Researcher: The target is a DUF5606 domain-containing protein from Flavobacteriia: MGLEKIVAISGKPGLYEIITQTKGGLIVQSLIDKKRLPINAMHNVSVLNDIAIYTYDDEIPLREVFKSINKKDGDIINHKENNATLLSFFGEVLPDFDEERVYPSNIKKVIQWYHILANANFDFSSVGENNEEEE

The starting minibinder is: SLREEFDEFLKMAAEVINREEYEAFREFLEEILELYERAEEGDEEARARFEEYYAIFQDIKEQYKEEVEELQ

Structure prediction before any mutation:
């Protein structure tokens, strides 16, 4: 399953795949270096499938934003670009994003996560199976 | 013994992990010990869970052994 098993952990760089649940929390594996470790501080764990991006009228699941980035022609920008470049790129990907609630730092994180997933050969075509229900 | 193996792992891993990670590992390993005791008493669900977790621990041990060796 797509992003249901992918988490971000506050205070730790990168993204992690859930390997198993334990009494104290989770065993995860880094998508960057494949290192496995237990995580007990569950309040620090964010499941990527549960994240949404604000738009002017509503919100859109992060999985749909990733799908849009993946379909974009040309090179995907680096997360280290200046704020104007980050905002311009994101406006091409999600024209209706709420610029009052979505900050450059949020966009930087989305782009950073996209590259981590892409480098781990994540199959973006399989995400968004729930978008048919939204239609 | 299993506890001796776990204590040796924690001593080795302490060279490359922080305190929060150390405590999380210790709690995971204590859970494995609890599962083992229940499995030896005949709890088949505990035995299946023990075998799963112990296999995960063996992967973790090999991974951290390699990391520590790279520091030498």
């Amino acid at each position: 399953m797509g992003l249901e098993k992918i988490v971000a952990i506050s205070g730790k760089p990168g993204l992690y795949e859930i390997i198993t649940q334990t009494k104290g929390g989770l065993i995860v594996q880094s998508l960057i270096d494949k290192k496995r470790l237990p995580i007990n501080a569950m309040h620090n764990v964010s499941v990527l499938n549960d994240i949404a991006i604000y738009t002017y009228d509503d919100e859109i699941p992060l999985r749909e934003v990733f799908k849009s980035i993946n379909k974009k022609d040309g090179d995907i920008i680096n997360h280290k670009e200046n704020n104007a470049t980050l905002l311009s790129f994101f406006g091409e990907v999600l024209p209706d994003f709420d610029e009052e609630r979505v900050y450059p730092s949020n966009i930087k994180k989305v782009i950073q996560w996209y590259h981590i997933l892409a480098n781990a050969n994540f199959d973006f075509s399989s995400v968004g199976e729930n978008n048919e229900e939204e239609e | 013994s299993l506890r001796e193996e776990f204590d040796e792992f924690l001593k080795m891993a302490a060279e490359v992990i922080n305190r929060e990670e150390y405590e999380a590992f210790r709690e995971f390993l204590e859970e494995i010990l609890e599962l083992y005791e229940r499995a030896e008493e005949g709890d088949e669900e505990a035995r299946a869970r023990f075998e799963e977790y112990y296999a995960i621990f063996q992967d973790i041990k090999e991974q951290y052994k390699e990391e520590v060796e790279e520091l030498q």

Modeller: All structures and binding effects here are predicted from modelled interfaces, not measured.

Researcher: What does Phe25Tyr/Glu70Ala do to the binder? Phe25 rests on target Leu37 and Pro38, while Glu70 has no steady partner.

Modeller: It gives a large predicted loss. No reliable bound arrangement emerges, so contacts cannot explain why.

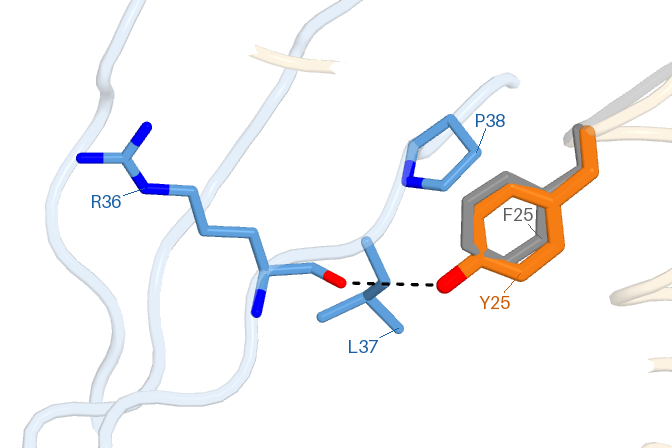
Phe25Tyr beside target Arg36, Leu37 and Pro38, with the old side chain gray, the new orange and target residues blue. Throughout, dashed lines are the polar contacts of just the one model drawn; the discussion ignores those that don't recur across predictions.

Researcher: And Glu34Ala/Glu67Lys? These glutamates form salt bridges with target Lys23 and Lys35, respectively.

Modeller: The variant ranks about level with the start, which stays the running best. Both bridges disappear, suggesting that neither is essential.

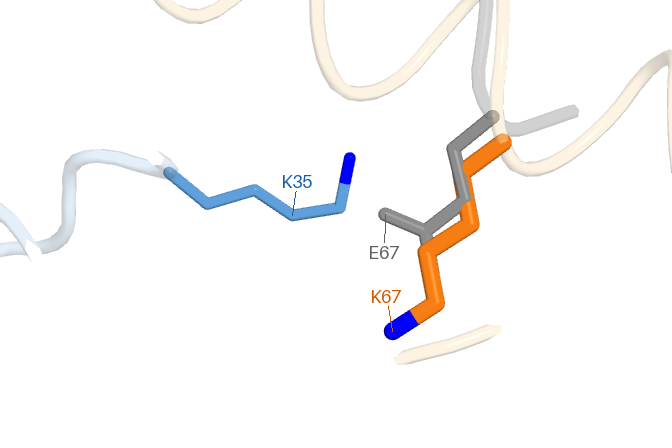
Glu67Lys beside target Lys35.

Researcher: What about Glu20Arg/Phe25Tyr/Glu67Ser? On the target, Glu20 grazes Ala41, Phe25 meets Leu37 and Pro38, and Glu67 pairs with Lys35.

Modeller: It ranks worse. Arg20 grazes target Asn44, Tyr25 keeps the ring's contacts, and Ser67 hydrogen-bonds to target Lys35. Binder Tyr64 loses its hold on target Lys35 and the Arg36 backbone, which may contribute.

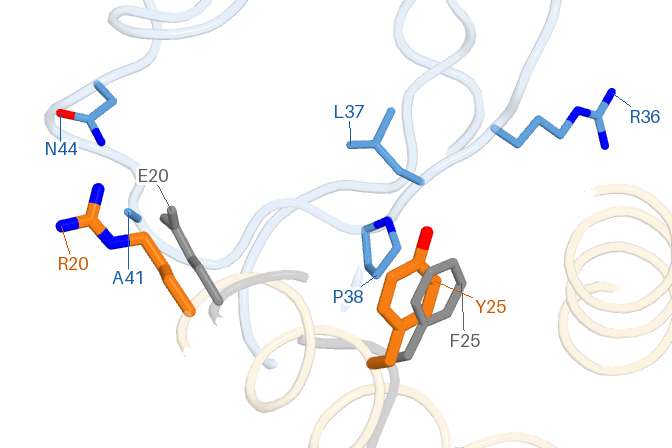
Phe25Tyr/Glu20Arg with target Leu37, Pro38, Ala41 and Asn44.

Researcher: In Glu21His/Gln63Leu, the original Glu21 pairs with target Lys12, and Gln63 hydrogen-bonds to the target's Arg36 backbone. What happens?

Modeller: The calculation strongly disfavors it. The binder cannot be placed with confidence. Losing those polar interactions could matter, but neither substitution is isolated.

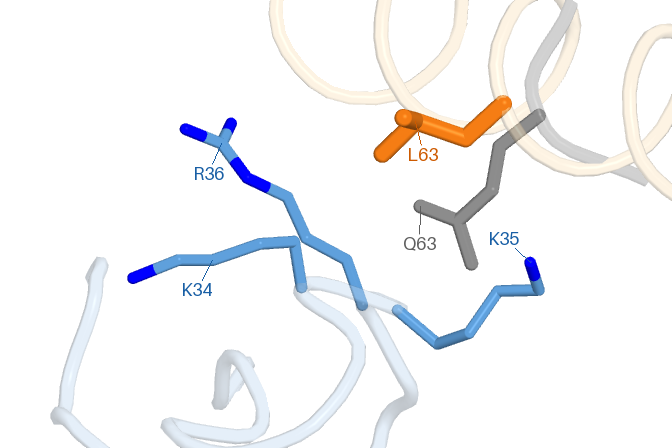
Gln63Leu near target Lys34, Lys35 and Arg36.

Researcher: And Ala24Leu/Tyr53Met? Ala24 touches target Pro38, while Tyr53 lies against target Thr22 and hydrogen-bonds to the Gln21 backbone.

Modeller: This comes out ahead in the prediction and becomes the running best. Leu24 spans target Pro38, Ile39 and Asn40. Met53 has no steady contact, but binder Arg49 now hydrogen-bonds to target Thr20 and the Gln21 backbone. Broader packing and these bonds may outweigh the hydrogen bonds lost from binder Glu27, Glu52 and Tyr53, though the substitutions' effects cannot be separated.

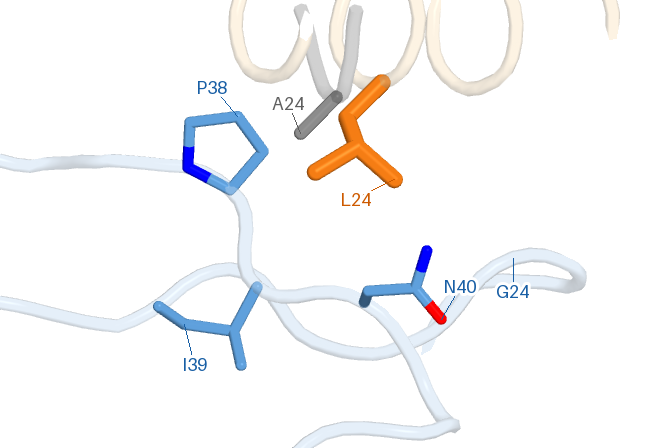
Ala24Leu beside target Pro38, Ile39 and Asn40.

Researcher: How does Glu20Thr/Glu31Tyr fare? Glu20 now brushes target Asn40, and Glu31 lies along target Lys23, hydrogen-bonding to its backbone.

Modeller: It is predicted to bind much more weakly. Neither new residue holds a contact, and binder Glu34 loses its salt bridge and Arg49 its backbone bond. Glu31 may secure this edge in a way a bulky ring cannot.

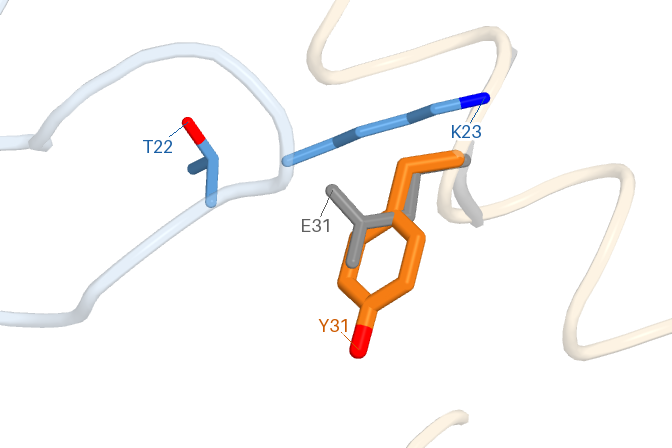
Glu31Tyr near target Thr22 and Lys23.

Researcher: What of Ile56Trp/Tyr64Ile? Ile56 sits against target Ile19 and Thr20, and Tyr64 bonds to the target's Arg36 backbone.

Modeller: It ranks far worse, without a dependable bound structure. Tryptophan may be too large here, and isoleucine lacks tyrosine's hydrogen-bonding hydroxyl.

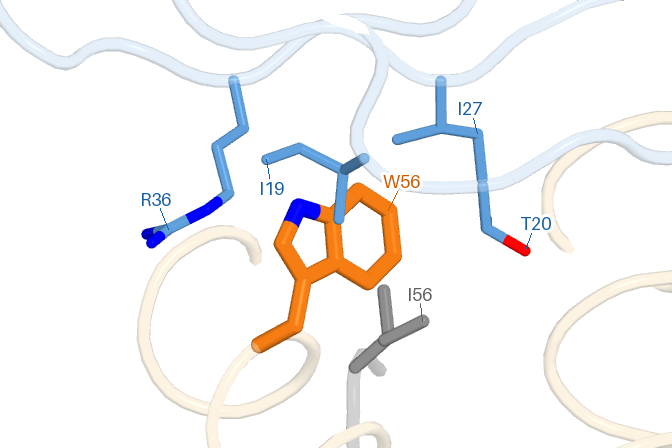
Ile56Trp with target Ile19, Thr20, Ile27 and Arg36.

Researcher: And Phe25Tyr/Arg49Gln? Phe25 touches target Pro38, while Arg49 bonds to target Thr20 and Gln21.

Modeller: The predicted loss is large. Tyr25 adds contact with target Ile27 as binder Phe28 loses it. Gln49 makes neither hydrogen bond, probably because it is too short.

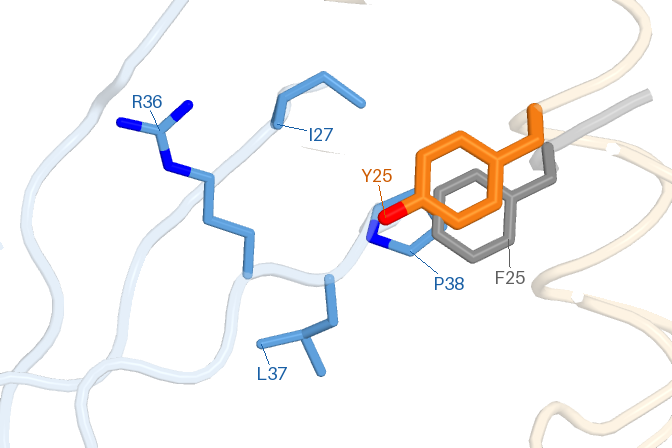
Phe25Tyr near target Ile27, Leu37 and Pro38.

Researcher: What about Leu24Met/Glu34Tyr/Ile60Asp? On the target, Leu24 covers Pro38 through Asn40, Glu34 pairs with Lys23, and Ile60 leans on Arg36.

Modeller: It falls far behind in the prediction, and its placement is uncertain. One possible cause is the cost of partly burying aspartate's charge where isoleucine fits.

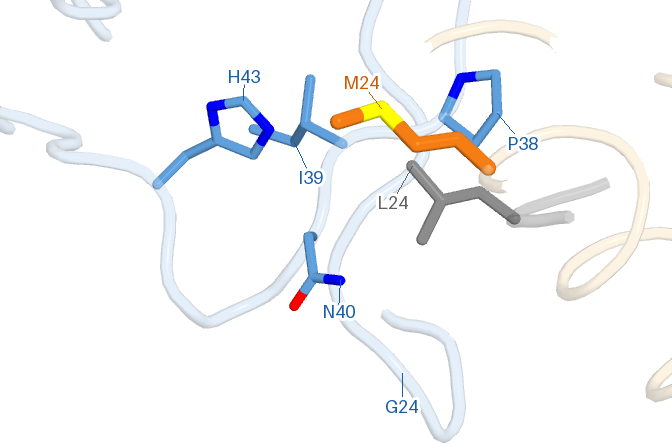
Leu24Met beside target Pro38, Ile39 and Asn40.

Researcher: And Phe25Tyr/Arg26Gln/Ile56Val? Phe25 meets target Pro38, Arg26 has no steady partner, and Ile56 covers target Ile19 and Thr20.

Modeller: The calculation disfavors it. Tyr25 keeps the proline contact and Gln26 stays free, but the smaller Val56 no longer reaches target Thr20, and binder Tyr64 loses its backbone bond. Either loss could contribute.

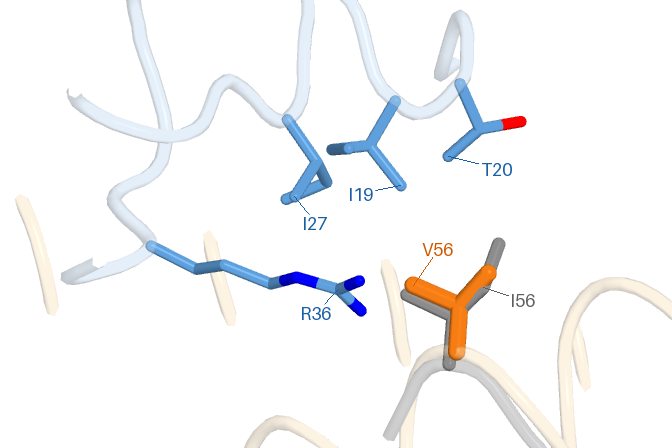
Ile56Val near target Ile19 and Thr20.

Researcher: How about Phe25Tyr/Ile60Leu/Glu66Arg? Phe25 rests on target Pro38 and Ile60 on target Arg36, while Glu66 makes no lasting contact.

Modeller: This variant is predicted to bind more tightly and becomes the running best. Tyr25 touches target Ile27 and Pro38, Leu60 stays against target Arg36, and Arg66 remains free, while binder Glu67 loses its salt bridge. Tyr25 and Leu60 may fit this largely nonpolar patch better together. Tyr25 also appears in losing variants, so it cannot take the credit alone.

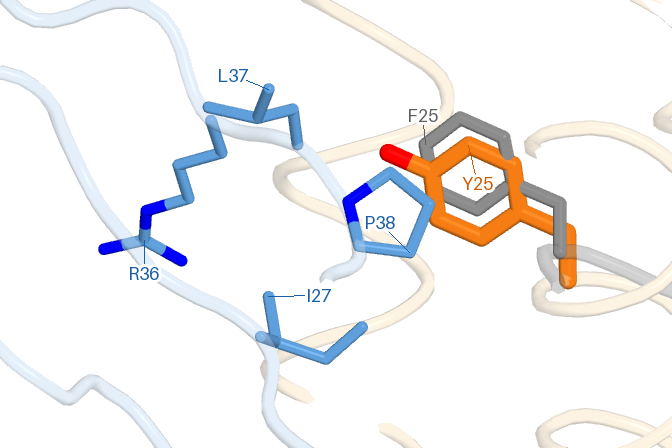
Phe25Tyr near target Ile27, Leu37 and Pro38.

Researcher: What does Glu20Thr/Leu24Gln do? Glu20 brushes target Asn40, and Leu24 spans target Pro38 through Asn40.

Modeller: It ranks far worse. Both replacements keep the same partners, so the contacts offer no explanation. Perhaps a polar amide suits this packing site less well than leucine.

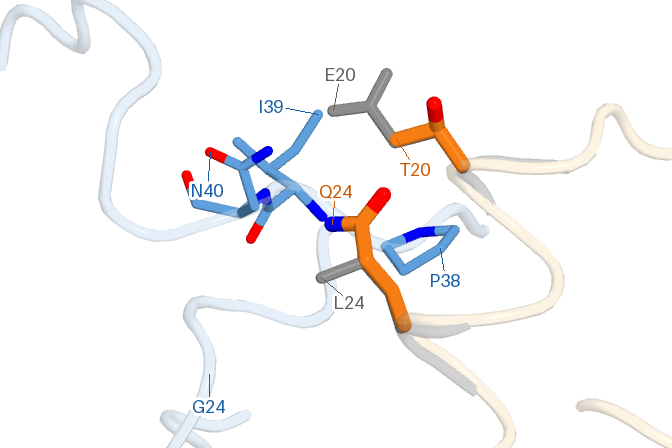
Leu24Gln/Glu20Thr with target Pro38, Ile39 and Asn40.

Researcher: And Arg26Gln/Glu27Val/Glu70Ala? Glu27 grazes target Gly24, and the others have no steady partners.

Modeller: The prediction is essentially unchanged, so the running best stays. Val27 meets target Lys23 and binder Leu24 reaches target Gly24, apparently adding little.

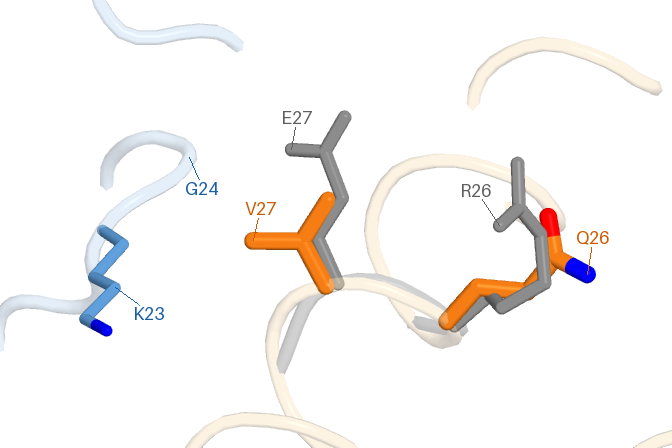
Glu27Val/Arg26Gln near target Lys23 and Gly24.

Researcher: What about Glu20Ala/Leu24Ile/Phe28Leu? On the target, Glu20 skims Asn40, Leu24 covers Pro38 through Asn40, and Phe28 rests on Thr22.

Modeller: That brings a large predicted loss. Ala20 has no steady contact, while Ile24 and Leu28 keep their partners. Binder Glu31 loses its packing against target Lys23, and binder Arg49 its backbone bond. Side-chain shape may matter here beyond hydrophobicity.

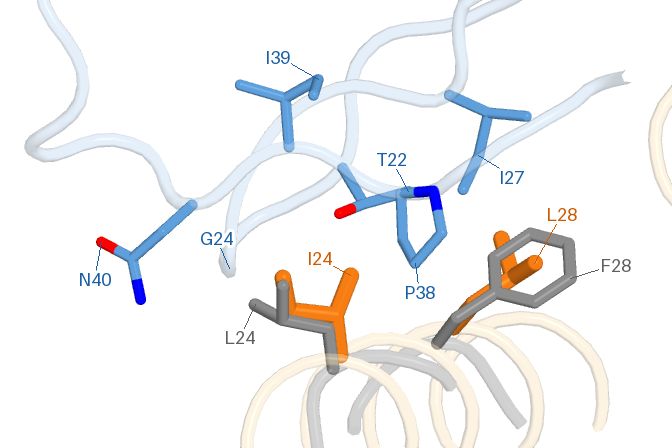
Leu24Ile/Phe28Leu with target Thr22, Pro38, Ile39 and Asn40.

Researcher: And Ala14Gly/Lys65Arg, where neither original residue steadily touches the target?

Modeller: It ranks about the same and is not carried forward. Both replacements also lack contacts, which probably explains why.

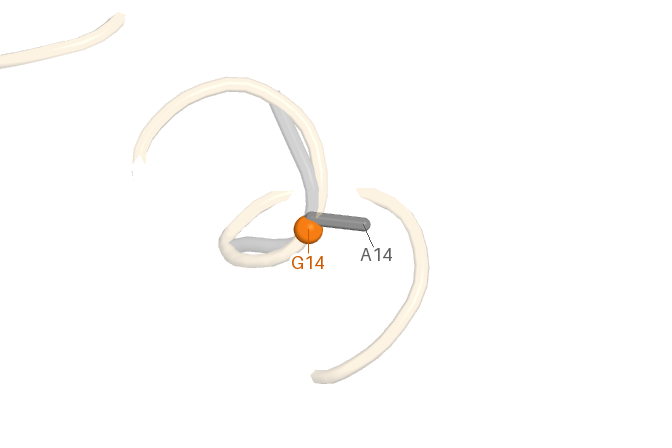
Ala14Gly, with no target residue close enough to draw.

Researcher: How does Tyr25His/Glu34Met fare? Tyr25 touches target Ile27 and Pro38, and Glu34 pairs with target Lys23.

Modeller: It is strongly disfavored by the calculation. His25 keeps only target Pro38, binder Glu21 slips off that proline, and Met34 merely grazes the lysine, although binder Glu67 regains its bridge. Since the variant containing Glu34Ala ranks level, the smaller, more polar ring is the likelier cause, though unproven.

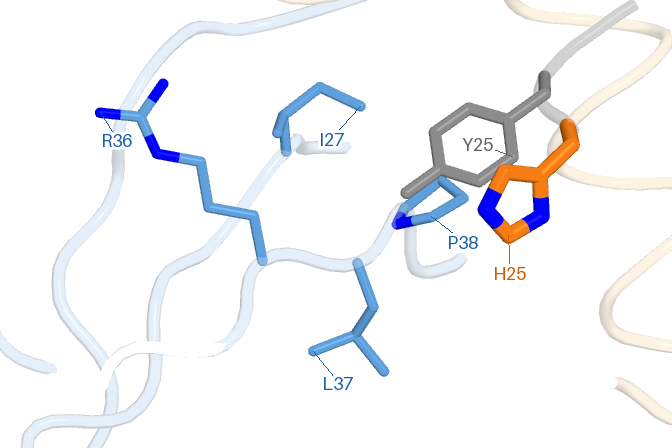
Tyr25His near target Ile27, Leu37 and Pro38.

Researcher: And Glu27Phe/Arg49Lys/Leu60Trp? On the target, Glu27 grazes Gly24, Arg49 bonds to Thr20 and Gln21, and Leu60 leans on Arg36.

Modeller: It comes out far behind in the prediction. Phe27 settles on target Gly24, Lys49 keeps the bonds, and Trp60 spreads across target Ile27, Arg36, Leu37 and Pro38, adding a backbone bond. However, binder Glu21, Leu24 and Ile56 lose contact with target Pro38, Ile39 and Ile19, respectively. The added bulk may displace well-fitted neighbours.

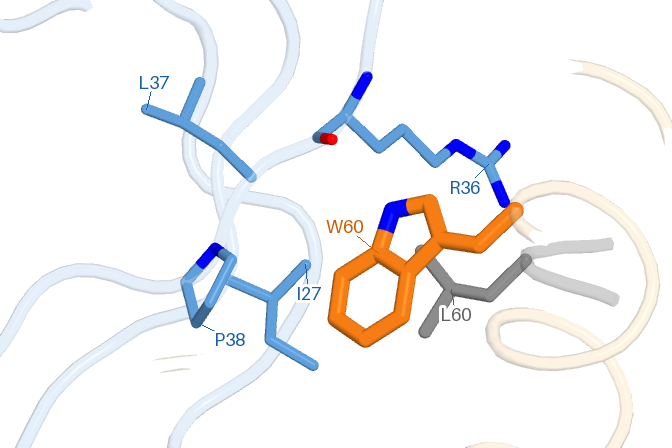
Leu60Trp with target Ile27, Arg36, Leu37 and Pro38.

Researcher: Which design is best overall?

Modeller: The one carrying Ala24Leu/Phe25Tyr/Tyr53Met/Ile60Leu/Glu66Arg, which ranks far better than the start and has a confidently predicted interface: SLREEFDEFLKMAAEVINREEYELYREFLEEILELYERAEEGDEEARARFEEMYAIFQDLKEQYKREVEELQ

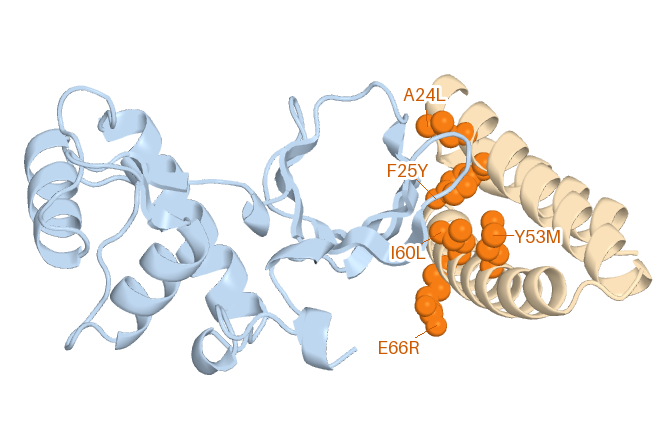
The whole final complex, with the target pale blue, the binder pale orange and side chains that differ from the start as orange spheres.

Researcher: What does this target want from a binder?

Modeller: The predictions favor two helices laid over the target's strands and the loop from Thr22 to Gly24. On the binder's second helix, they favor leucine at 24 against target Pro38 through Asn40, tyrosine at 25 against target Ile27 and Pro38, and phenylalanine at 28 against target Thr22. On the third, they favor medium-sized aliphatic residues: Ile56 on target Ile19 and Thr20, and Leu60 on target Arg36.

Around that packing, the favored designs hydrogen-bond to the target's backbone, from binder Glu31 to Lys23, Arg49 to Gln21, and Gln63 and Tyr64 to Arg36. The salt bridges from binder positions 34 and 67 appear dispensable.

The predictions disfavor variants that remove those backbone-bonding side chains, replace Leu24, shrink the rings at 25 or 28, or put tryptophan or valine at 56, or tryptophan or aspartate at 60. Because every variant combines substitutions, each positional preference remains an inference.